Q: The target is cytochrome c oxidase assembly factor 6 homolog, from Anura.

Target sequence: MVKMAAPTAKERKACWDARDEYWQCLDANNEDASKCQKLRHGFTNNCPQQWMKYFDKRRDYLKYKEKLQGGSTTETTEKS

Starting minibinder sequence: PSPAELKALIAMLEAIIDQLYWQLDLLQMKELAPILAAIKASKGPGDAKRRIARIERKFERPERRLERIIRRRERQLRRAERELAQ

Computed backbone of the complex, before any changes:
């Protein structure tokens, strides 16, 4: 991780909200990023590059993890 | 407390909460590299699942502790905001 100052609550919210909107679009479109380009640009405009790289890798991991848990078509009971 | 004292408290709590969220974010980022390495080293989906669970358990307690502290500070902030609004 590159060292950086703590983001303000506003900066963090803008970045996380933009990420969530982009991720929701991917969820709705079978991971087809070409259908989510506007939201991808919103994500890249609101998040520092090192956060974007981390979130992209984390998204890949979360999709892999869902595959591991859902390989039997069982419904998850995950809560946030 | 005076309105000025409440405003100072609110600003201080906001800064503390920003730092706590930052620490939680850094902790969560720290977890990803060993998870990815464990997946690469795994011998199949079952092995990967076990290795991932082991790593997640190591990070679970400190993450929960930070989350509880954040919720406590957020309650303090909301209380101070209510008092200022009176």
């Amino acid at each position: 991780m590159v060292k950086m100052a703590a983001p303000t609550a506003k900066e963090r919210k803008a970045c996380w909200d933009a990420r969530d909107e982009y991720w929701q679009c991917l969820d709705a479109n079978n991971e087809d990023a070409s259908k989510c380009q506007k939201l991808r640009h919103g994500f890249t405009n609101n998040c520092p590059q090192q956060w974007m790289k981390y979130f992209d890798k984390r998204r890949d991991y979360l999709k892999y993890k869902e595959k591991l848990q859902g390989g039997s078509t069982t419904e998850t009971t995950e809560k946030s | 407390p005076s309105p000025a004292e409440l405003k100072a408290l609110i600003a201080m709590l906001e800064a503390i909460i920003d730092q706590l969220y930052w620490q939680l974010d850094l902790l969560q980022m720290k977890e990803l590299a060993p998870i990815l390495a464990a997946i690469k080293a795994s011998k199949g989906p079952g092995d990967a699942k076990r290795r991932i669970a082991r790593i997640e358990r190591k990070f679970e307690r400190p993450e929960r502790r930070l989350e509880r502290i954040i919720r406590r500070r957020e309650r303090q902030l909301r209380r101070a905001e209510r008092e200022l609004a009176q």

A: All structures and effects on binding discussed here are computed predictions, not measurements.

Q: With the starting binder as the template, the first mutant has Ile39 to Val in helix 1 and Glu56 to Val in helix 2. What happens?

A: Ile39 rests against target Tyr61 and Tyr64, while Glu56 hydrogen-bonds to Tyr61 and forms a salt bridge with target Lys65. The mutant ranks far lower, with no reliable bound arrangement. Valine is shorter than isoleucine and cannot make glutamate's polar bonds, so either mutation could be responsible.

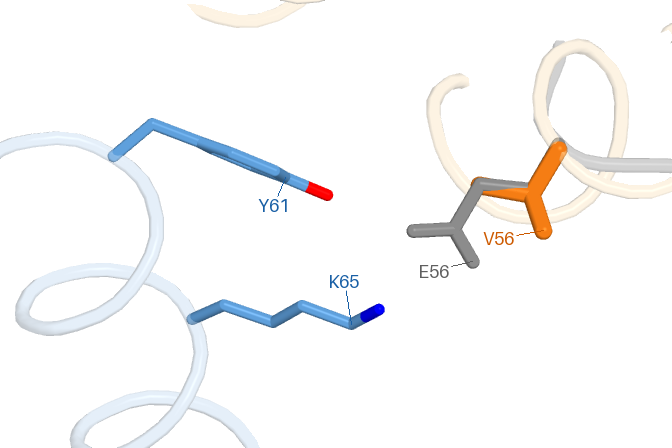
Glu56 to Val, overlaid on the template's pose, with the old side chain gray, the new one orange, and target Tyr61 and Lys65 blue. Dashes in these pictures mark polar contacts in a single prediction; the description keeps to bonds found in a majority of the models.

Q: What about Gln28 to Val with Ile35 to Trp, both in helix 1?

A: Gln28 only grazes target Tyr54, and Ile35 lies against target Tyr61. The pair is predicted to impair binding severely, and the binder cannot be placed with confidence. Tryptophan may be too bulky beside Tyr61, though its effect is not separated from the valine's.

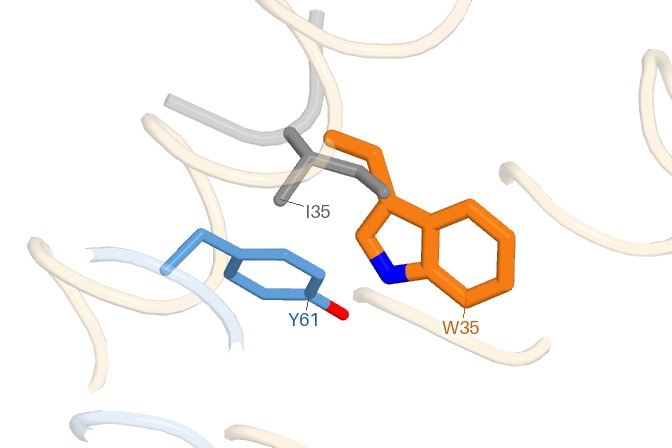
Ile35 to Trp, overlaid on the template's pose, beside target Tyr61.

Q: And Leu32 to Phe with Ile52 to Ala?

A: Leu32, in helix 1, nestles among target Tyr54, Lys57, Arg58 and Tyr61, and Ile52 meets Tyr61 from helix 2. This mutant ranks far below the template, its docking uncertain. A rigid ring may crowd the leucine's niche, while alanine probably leaves a gap at Tyr61.

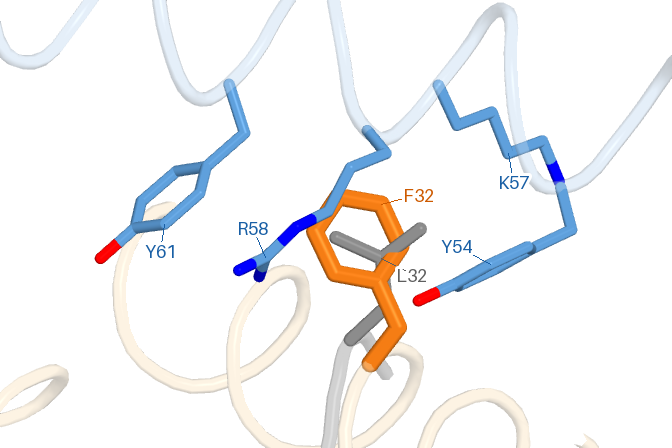
Leu32 to Phe among target Tyr54, Lys57, Arg58 and Tyr61.

Q: How does Ile35 to Val with Glu56 to Lys fare?

A: Both original residues contact target Tyr61, and Glu56 also pairs with target Lys65. The mutant ranks lower. Val35 still meets Tyr61, but Lys56 hardly reaches it and makes neither polar bond. Binder Asp25 also loses contact with target Trp16. Putting a positive charge near Lys65 is a plausible cause.

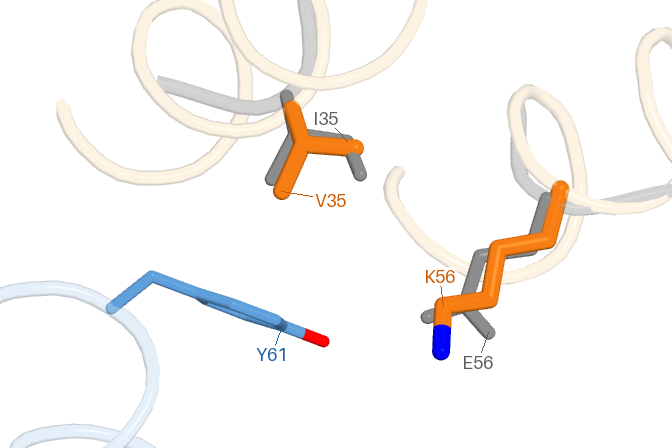
Glu56 to Lys and Ile35 to Val near target Tyr61, with the template overlaid on the mutant's pose.

Q: What do Asp18 to Thr and Met29 to Gln do?

A: In helix 1, Asp18 touches target Thr8 and Ala9 and hydrogen-bonds to the Ala9 backbone, while Met29 lies against target Trp51 and Tyr54. The ranking is essentially unchanged, so the template stays. Thr18 only skims target Pro7, Thr8 and Ala9, suggesting that the hydrogen bond matters little. Gln29, similar in length to methionine, keeps both aromatic contacts.

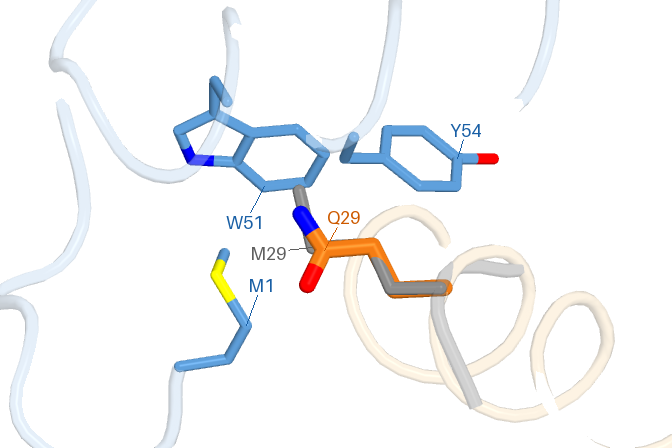
Met29 to Gln with target Met1, Trp51 and Tyr54.

Q: What follows from Leu36 to Pro with Ile52 to Val?

A: Leu36 brushes target Tyr61, and Ile52 sits against it. A large loss of binding is predicted, with no dependable placement. Proline lacks the backbone hydrogen that a helix needs and may distort helix 1, while the shorter valine could loosen the fit around Tyr61.

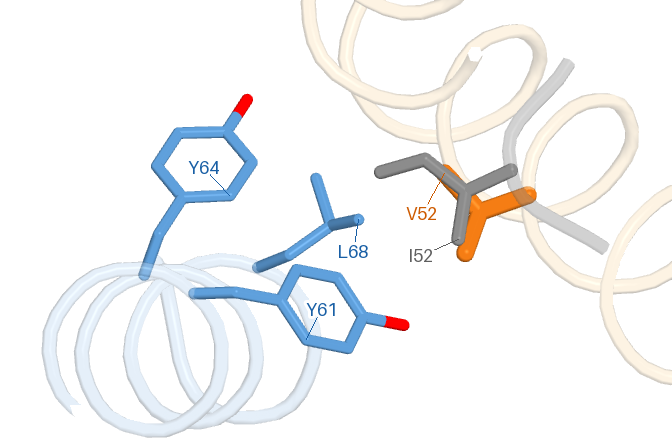
Ile52 to Val with target Tyr61, Tyr64 and Leu68.

Q: And Gln19 to Phe with Leu32 to Gln?

A: Gln19, in helix 1, scarcely reaches target Ala6, whereas Leu32 fills the niche between target Tyr54 and Tyr61. The mutant ranks much lower, and its position on the target is unresolved. A polar amide probably suits that niche poorly, although Phe19 may contribute.

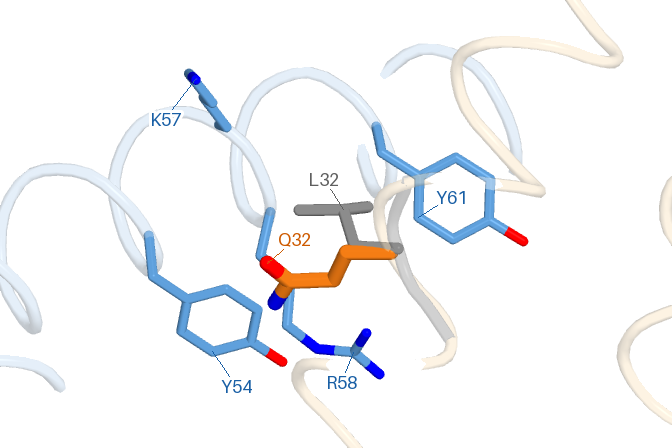
Leu32 to Gln, overlaid on the template's pose, among target Tyr54, Lys57, Arg58 and Tyr61.

Q: How about Asp18 to Phe with Trp22 to Met?

A: Asp18 contacts target Thr8 and Ala9, and Trp22, one helical turn along, spans target Met4, Ala6, Pro7 and Trp51. These mutations are predicted to impair binding. The binder shifts, with Phe18 against target Pro7 and Arg12 and Met22 just grazing Trp51. Reduced cover of Trp51 may be costly in this template, as may the shift.

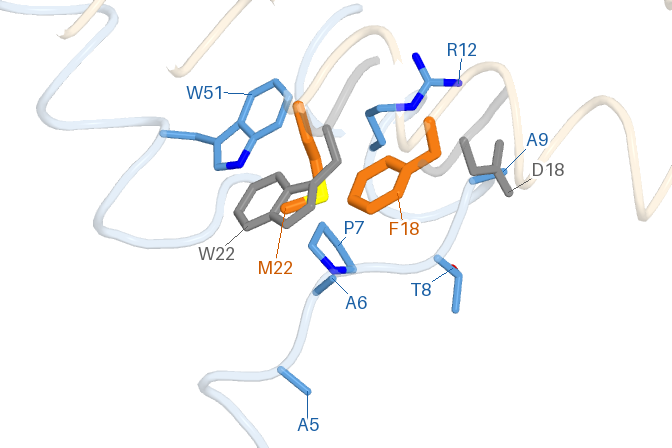
Trp22 to Met and Asp18 to Phe, with target residues including Ala6, Pro7, Arg12 and Trp51.

Q: What if the mutations are Trp22 to Ile and Pro45 to Leu?

A: Trp22 links the target's N-terminal stretch with its Trp51, and Pro45, in helix 2, lightly touches target Leu68. The mutant ranks lower. Ile22 meets target Ala6, Pro7 and Arg12 but not Trp51, and Leu45 rests on Leu68. Arg12 switches its salt bridge from binder Asp25 to Asp18, and binder Met29 gains target Met4. These additions may not offset the lost contact with Trp51.

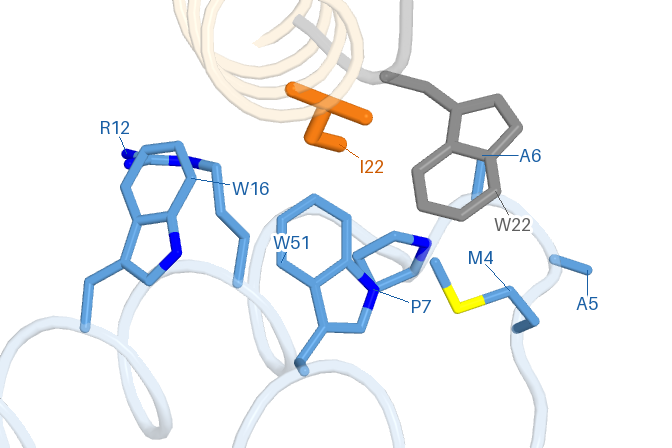
Trp22 to Ile, with target residues including Ala6, Pro7, Arg12 and Trp51.

Q: Where does Met29 to Ala with Glu56 to Ile land?

A: Met29 covers target Trp51 and Tyr54, and Glu56 bonds to target Tyr61 and Lys65. This one ranks far lower and yields no trustworthy complex. Alanine is probably too short to reach the rings, and isoleucine cannot make the polar bonds, so two separate patches may suffer together.

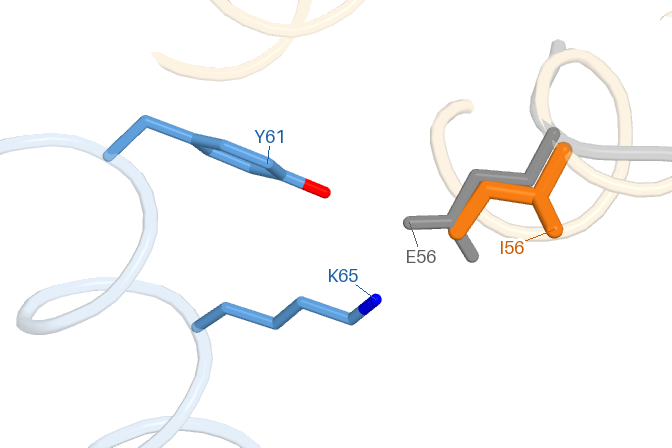
Glu56 to Ile, overlaid on the template's pose, near target Tyr61 and Lys65.

Q: What about Leu32 to Met with Ile39 to Tyr?

A: Leu32 sits between target Tyr54 and Tyr61, and Ile39 against Tyr61 and Tyr64. The pair is predicted to impair binding greatly, leaving the new contacts uncertain. Methionine is still hydrophobic, so shape may matter at position 32, or the larger Tyr39 may not fit.

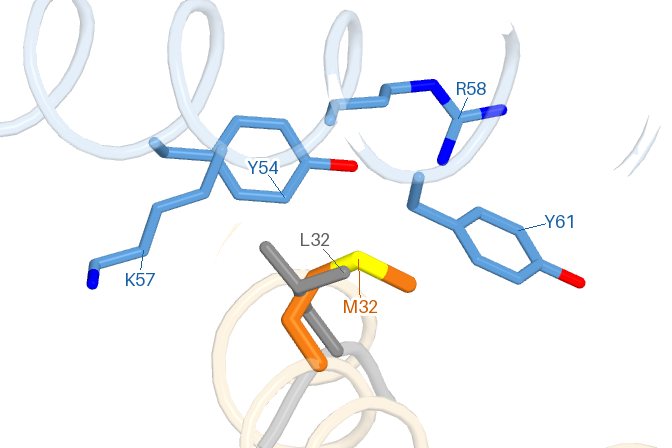
Leu32 to Met among target Tyr54, Lys57, Arg58 and Tyr61.

Q: And Leu32 to Asp with Ile39 to Val?

A: Leu32 touches target Lys57 and Arg58 as well as the flanking tyrosines, and Ile39 touches target Tyr61 and Tyr64. The mutant ranks much lower, without a credible docking. Despite their charges, Lys57 and Arg58 probably offer this position their hydrocarbon stems, which suit leucine better than aspartate. Val39 may add to the loss.

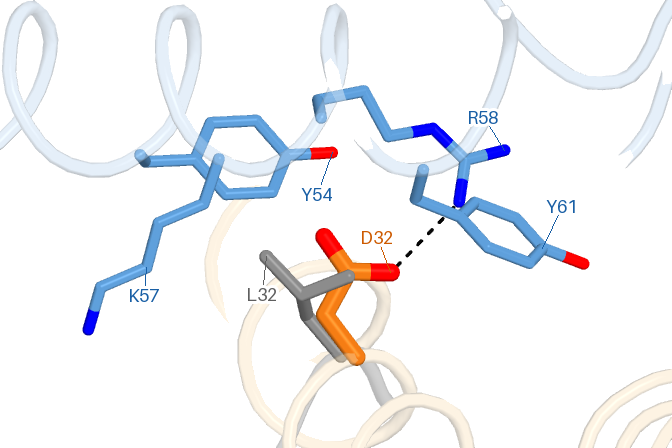
Leu32 to Asp with target Tyr54, Lys57, Arg58 and Tyr61.

Q: How do Leu32 to Tyr and Glu56 to Ala compare with the template?

A: Both original residues engage target Tyr61, Leu32 from its niche and Glu56 through a hydrogen bond alongside its bridge to target Lys65. The mutant ranks far lower, and no clear binding mode emerges. Tyrosine may overfill the niche, while alanine gives up both polar bonds.

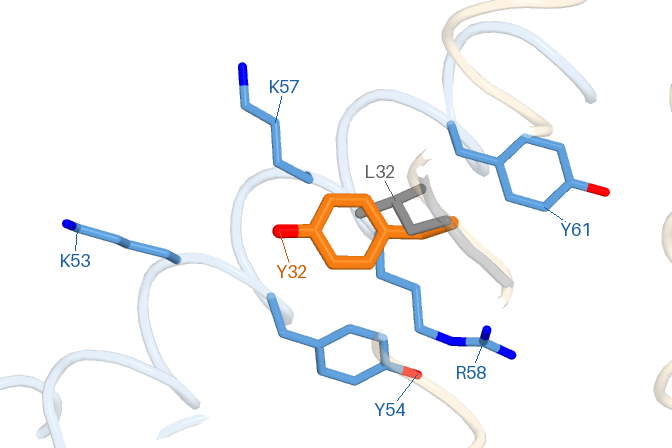
Leu32 to Tyr among target Lys53, Tyr54, Lys57, Arg58 and Tyr61.

Q: What happens with Asp18 to Thr and Gln19 to Val?

A: Asp18 contacts target Thr8 and Ala9, and Gln19 skims target Ala6. Predicted binding hardly changes, and the template is kept. Thr18 touches Thr8 without the backbone hydrogen bond to Ala9, and Val19 has no consistent partner. This edge of the interface seems tolerant.

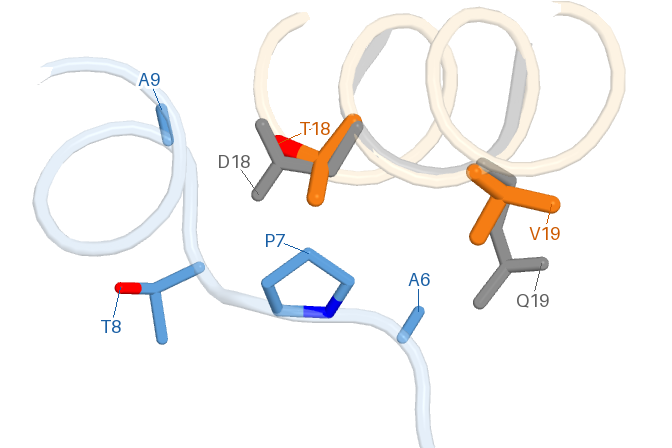
Asp18 to Thr and Gln19 to Val beside target Ala6, Pro7, Thr8 and Ala9.

Q: And Tyr21 to His with Glu56 to Leu?

A: Tyr21, in helix 1, leans on target Arg12, and Glu56 bonds to target Tyr61 and Lys65. Together the mutations are predicted to impair binding. His21 keeps the Arg12 contact, but Leu56 only brushes Tyr61, which makes the missing glutamate bonds the likelier cause.

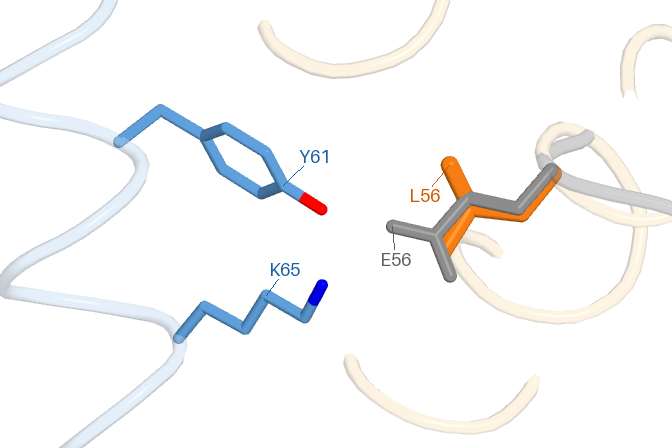
Glu56 to Leu near target Tyr61 and Lys65.

Q: What about Asp25 to Met with Lys49 to Met?

A: Asp25, in helix 1, forms a salt bridge with target Arg12 and lies against target Trp16 and Trp51. Lys49, in helix 2, grazes target Leu68. The mutant ranks far higher and becomes the template.

Met25 settles against target Trp51, Tyr54 and Phe55, and Met49 against Leu68. Binder Asp18 takes over the Arg12 salt bridge, while binder Tyr21 and Gln28 gain contact with target Trp16 and Tyr54, respectively. The aromatic cluster probably prefers a flexible nonpolar chain to a carboxylate, which is costly to remove from water, though this mutant does not separate the two mutations.

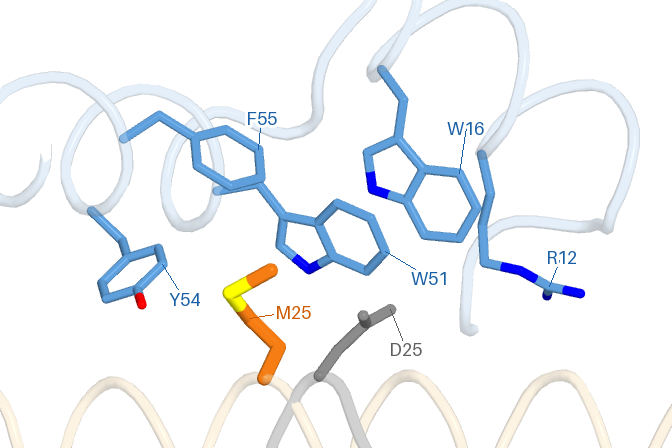
Asp25 to Met with target Arg12, Trp16, Trp51, Tyr54 and Phe55.

Q: On that template, what do Trp22 to Val and Met49 to Lys do?

A: Trp22 here touches target Met4, Ala6, Pro7, Gln50 and Trp51, and Met49 touches target Leu68. The pair is predicted to improve binding, and both mutations enter the template. Val22 contacts only Ala6, while Lys49 lies along Leu68 and hydrogen-bonds to its backbone. Binder Asp18 loses target Thr8, and binder Met29 loses Trp51.

The contacts do not fully explain the gain. The hydrogen bond may help, and with Met25 covering Trp51, a large residue at position 22 may no longer be needed.

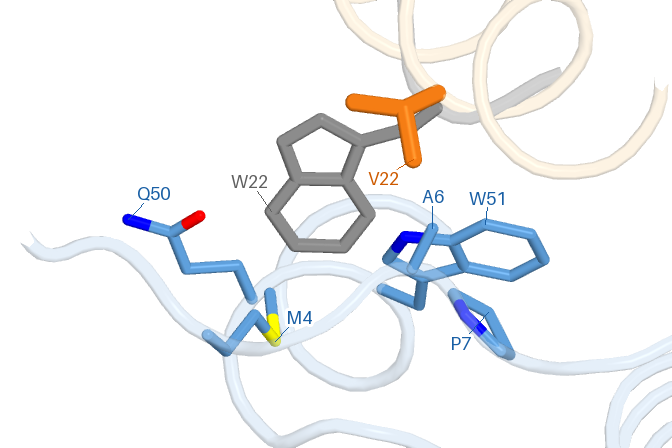
Trp22 to Val with target Met4, Ala6, Pro7, Gln50 and Trp51.

Q: How does Gln19 to Met with Gln28 to Met fare?

A: Gln19 scarcely meets target Ala6, and Gln28 now rests on target Tyr54. The mutant ranks about level with the template, so neither mutation is kept. Each methionine makes much the same contact as its glutamine, and binder Met29 regains target Trp51. Extra hydrophobicity seems to offer little here.

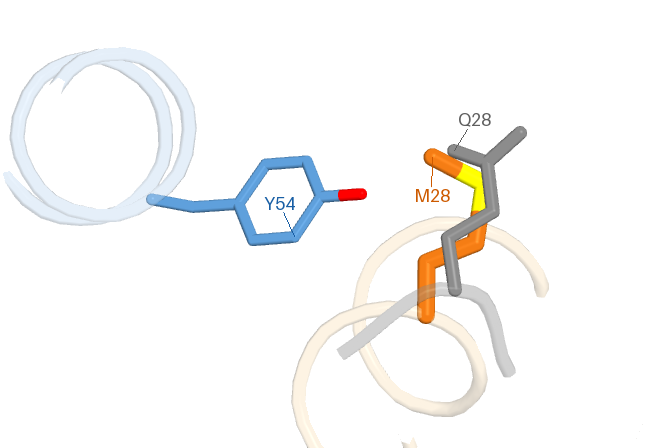
Gln28 to Met beside target Tyr54.

Q: And Ala48 to Tyr with Glu56 to Tyr?

A: In helix 2, Ala48 sits against target Tyr64, and Glu56 bonds to target Tyr61 and Lys65. These mutations are predicted to impair binding sharply, leaving the binder's placement in doubt. A ring may not fit where alanine's methyl group does, and Tyr56 cannot form the salt bridge.

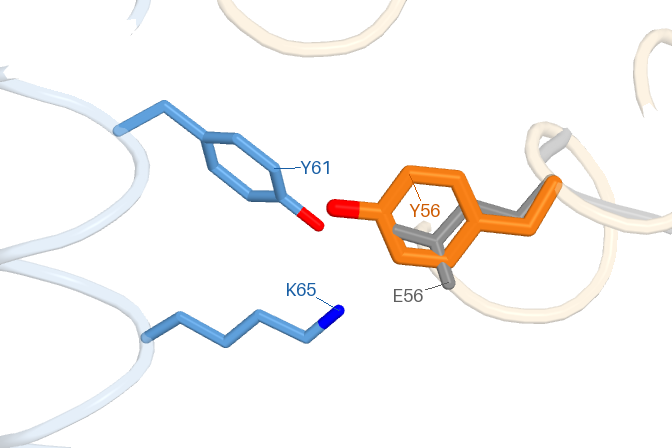
Glu56 to Tyr, overlaid on the template's pose, near target Tyr61 and Lys65.

Q: Which design ranks highest overall?

A: It is the template carrying Trp22 to Val and Asp25 to Met, with position 49 back at lysine. It ranks far higher than the start, and its interface is predicted with confidence.

Final sequence: PSPAELKALIAMLEAIIDQLYVQLMLLQMKELAPILAAIKASKGPGDAKRRIARIERKFERPERRLERIIRRRERQLRRAERELAQ

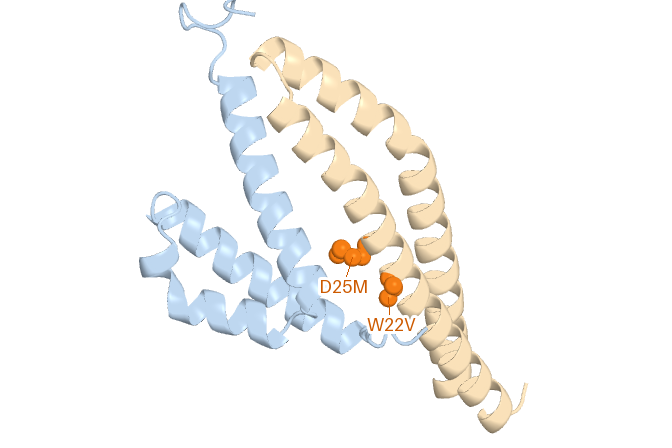
The whole final complex, with the target pale blue, the binder pale orange, and the changed side chains Val22 and Met25 as orange spheres.

Q: What does this target want from a binder?

A: The predictions favor nonpolar side chains fitted closely to the target's aromatic residues. That means methionine at binder position 25 against target Trp51, Tyr54 and Phe55, and leucine at 32 between target Tyr54 and Tyr61. Binder Ile35, Ile39 and Ile52 surround Tyr61, and the small Ala48 meets target Tyr64.

They also favor glutamate at 56, bonding to target Tyr61 and Lys65. In the top design, binder Lys49 reaches the backbone of target Leu68, and binder Asp18 and Tyr21 engage target Arg12. Binder positions 18 and 19 appear more forgiving, 28 and 29 accept glutamine or methionine, and valine serves at 22 alongside Met25.

The predictions argue against aspartate at 25, proline at 36, large rings at 35, 39 or 48, and shorter chains at 39 or 52. Every mutant that replaces Leu32 or Glu56 ranks lower. Because the mutations come in pairs, these preferences for single positions remain inferences.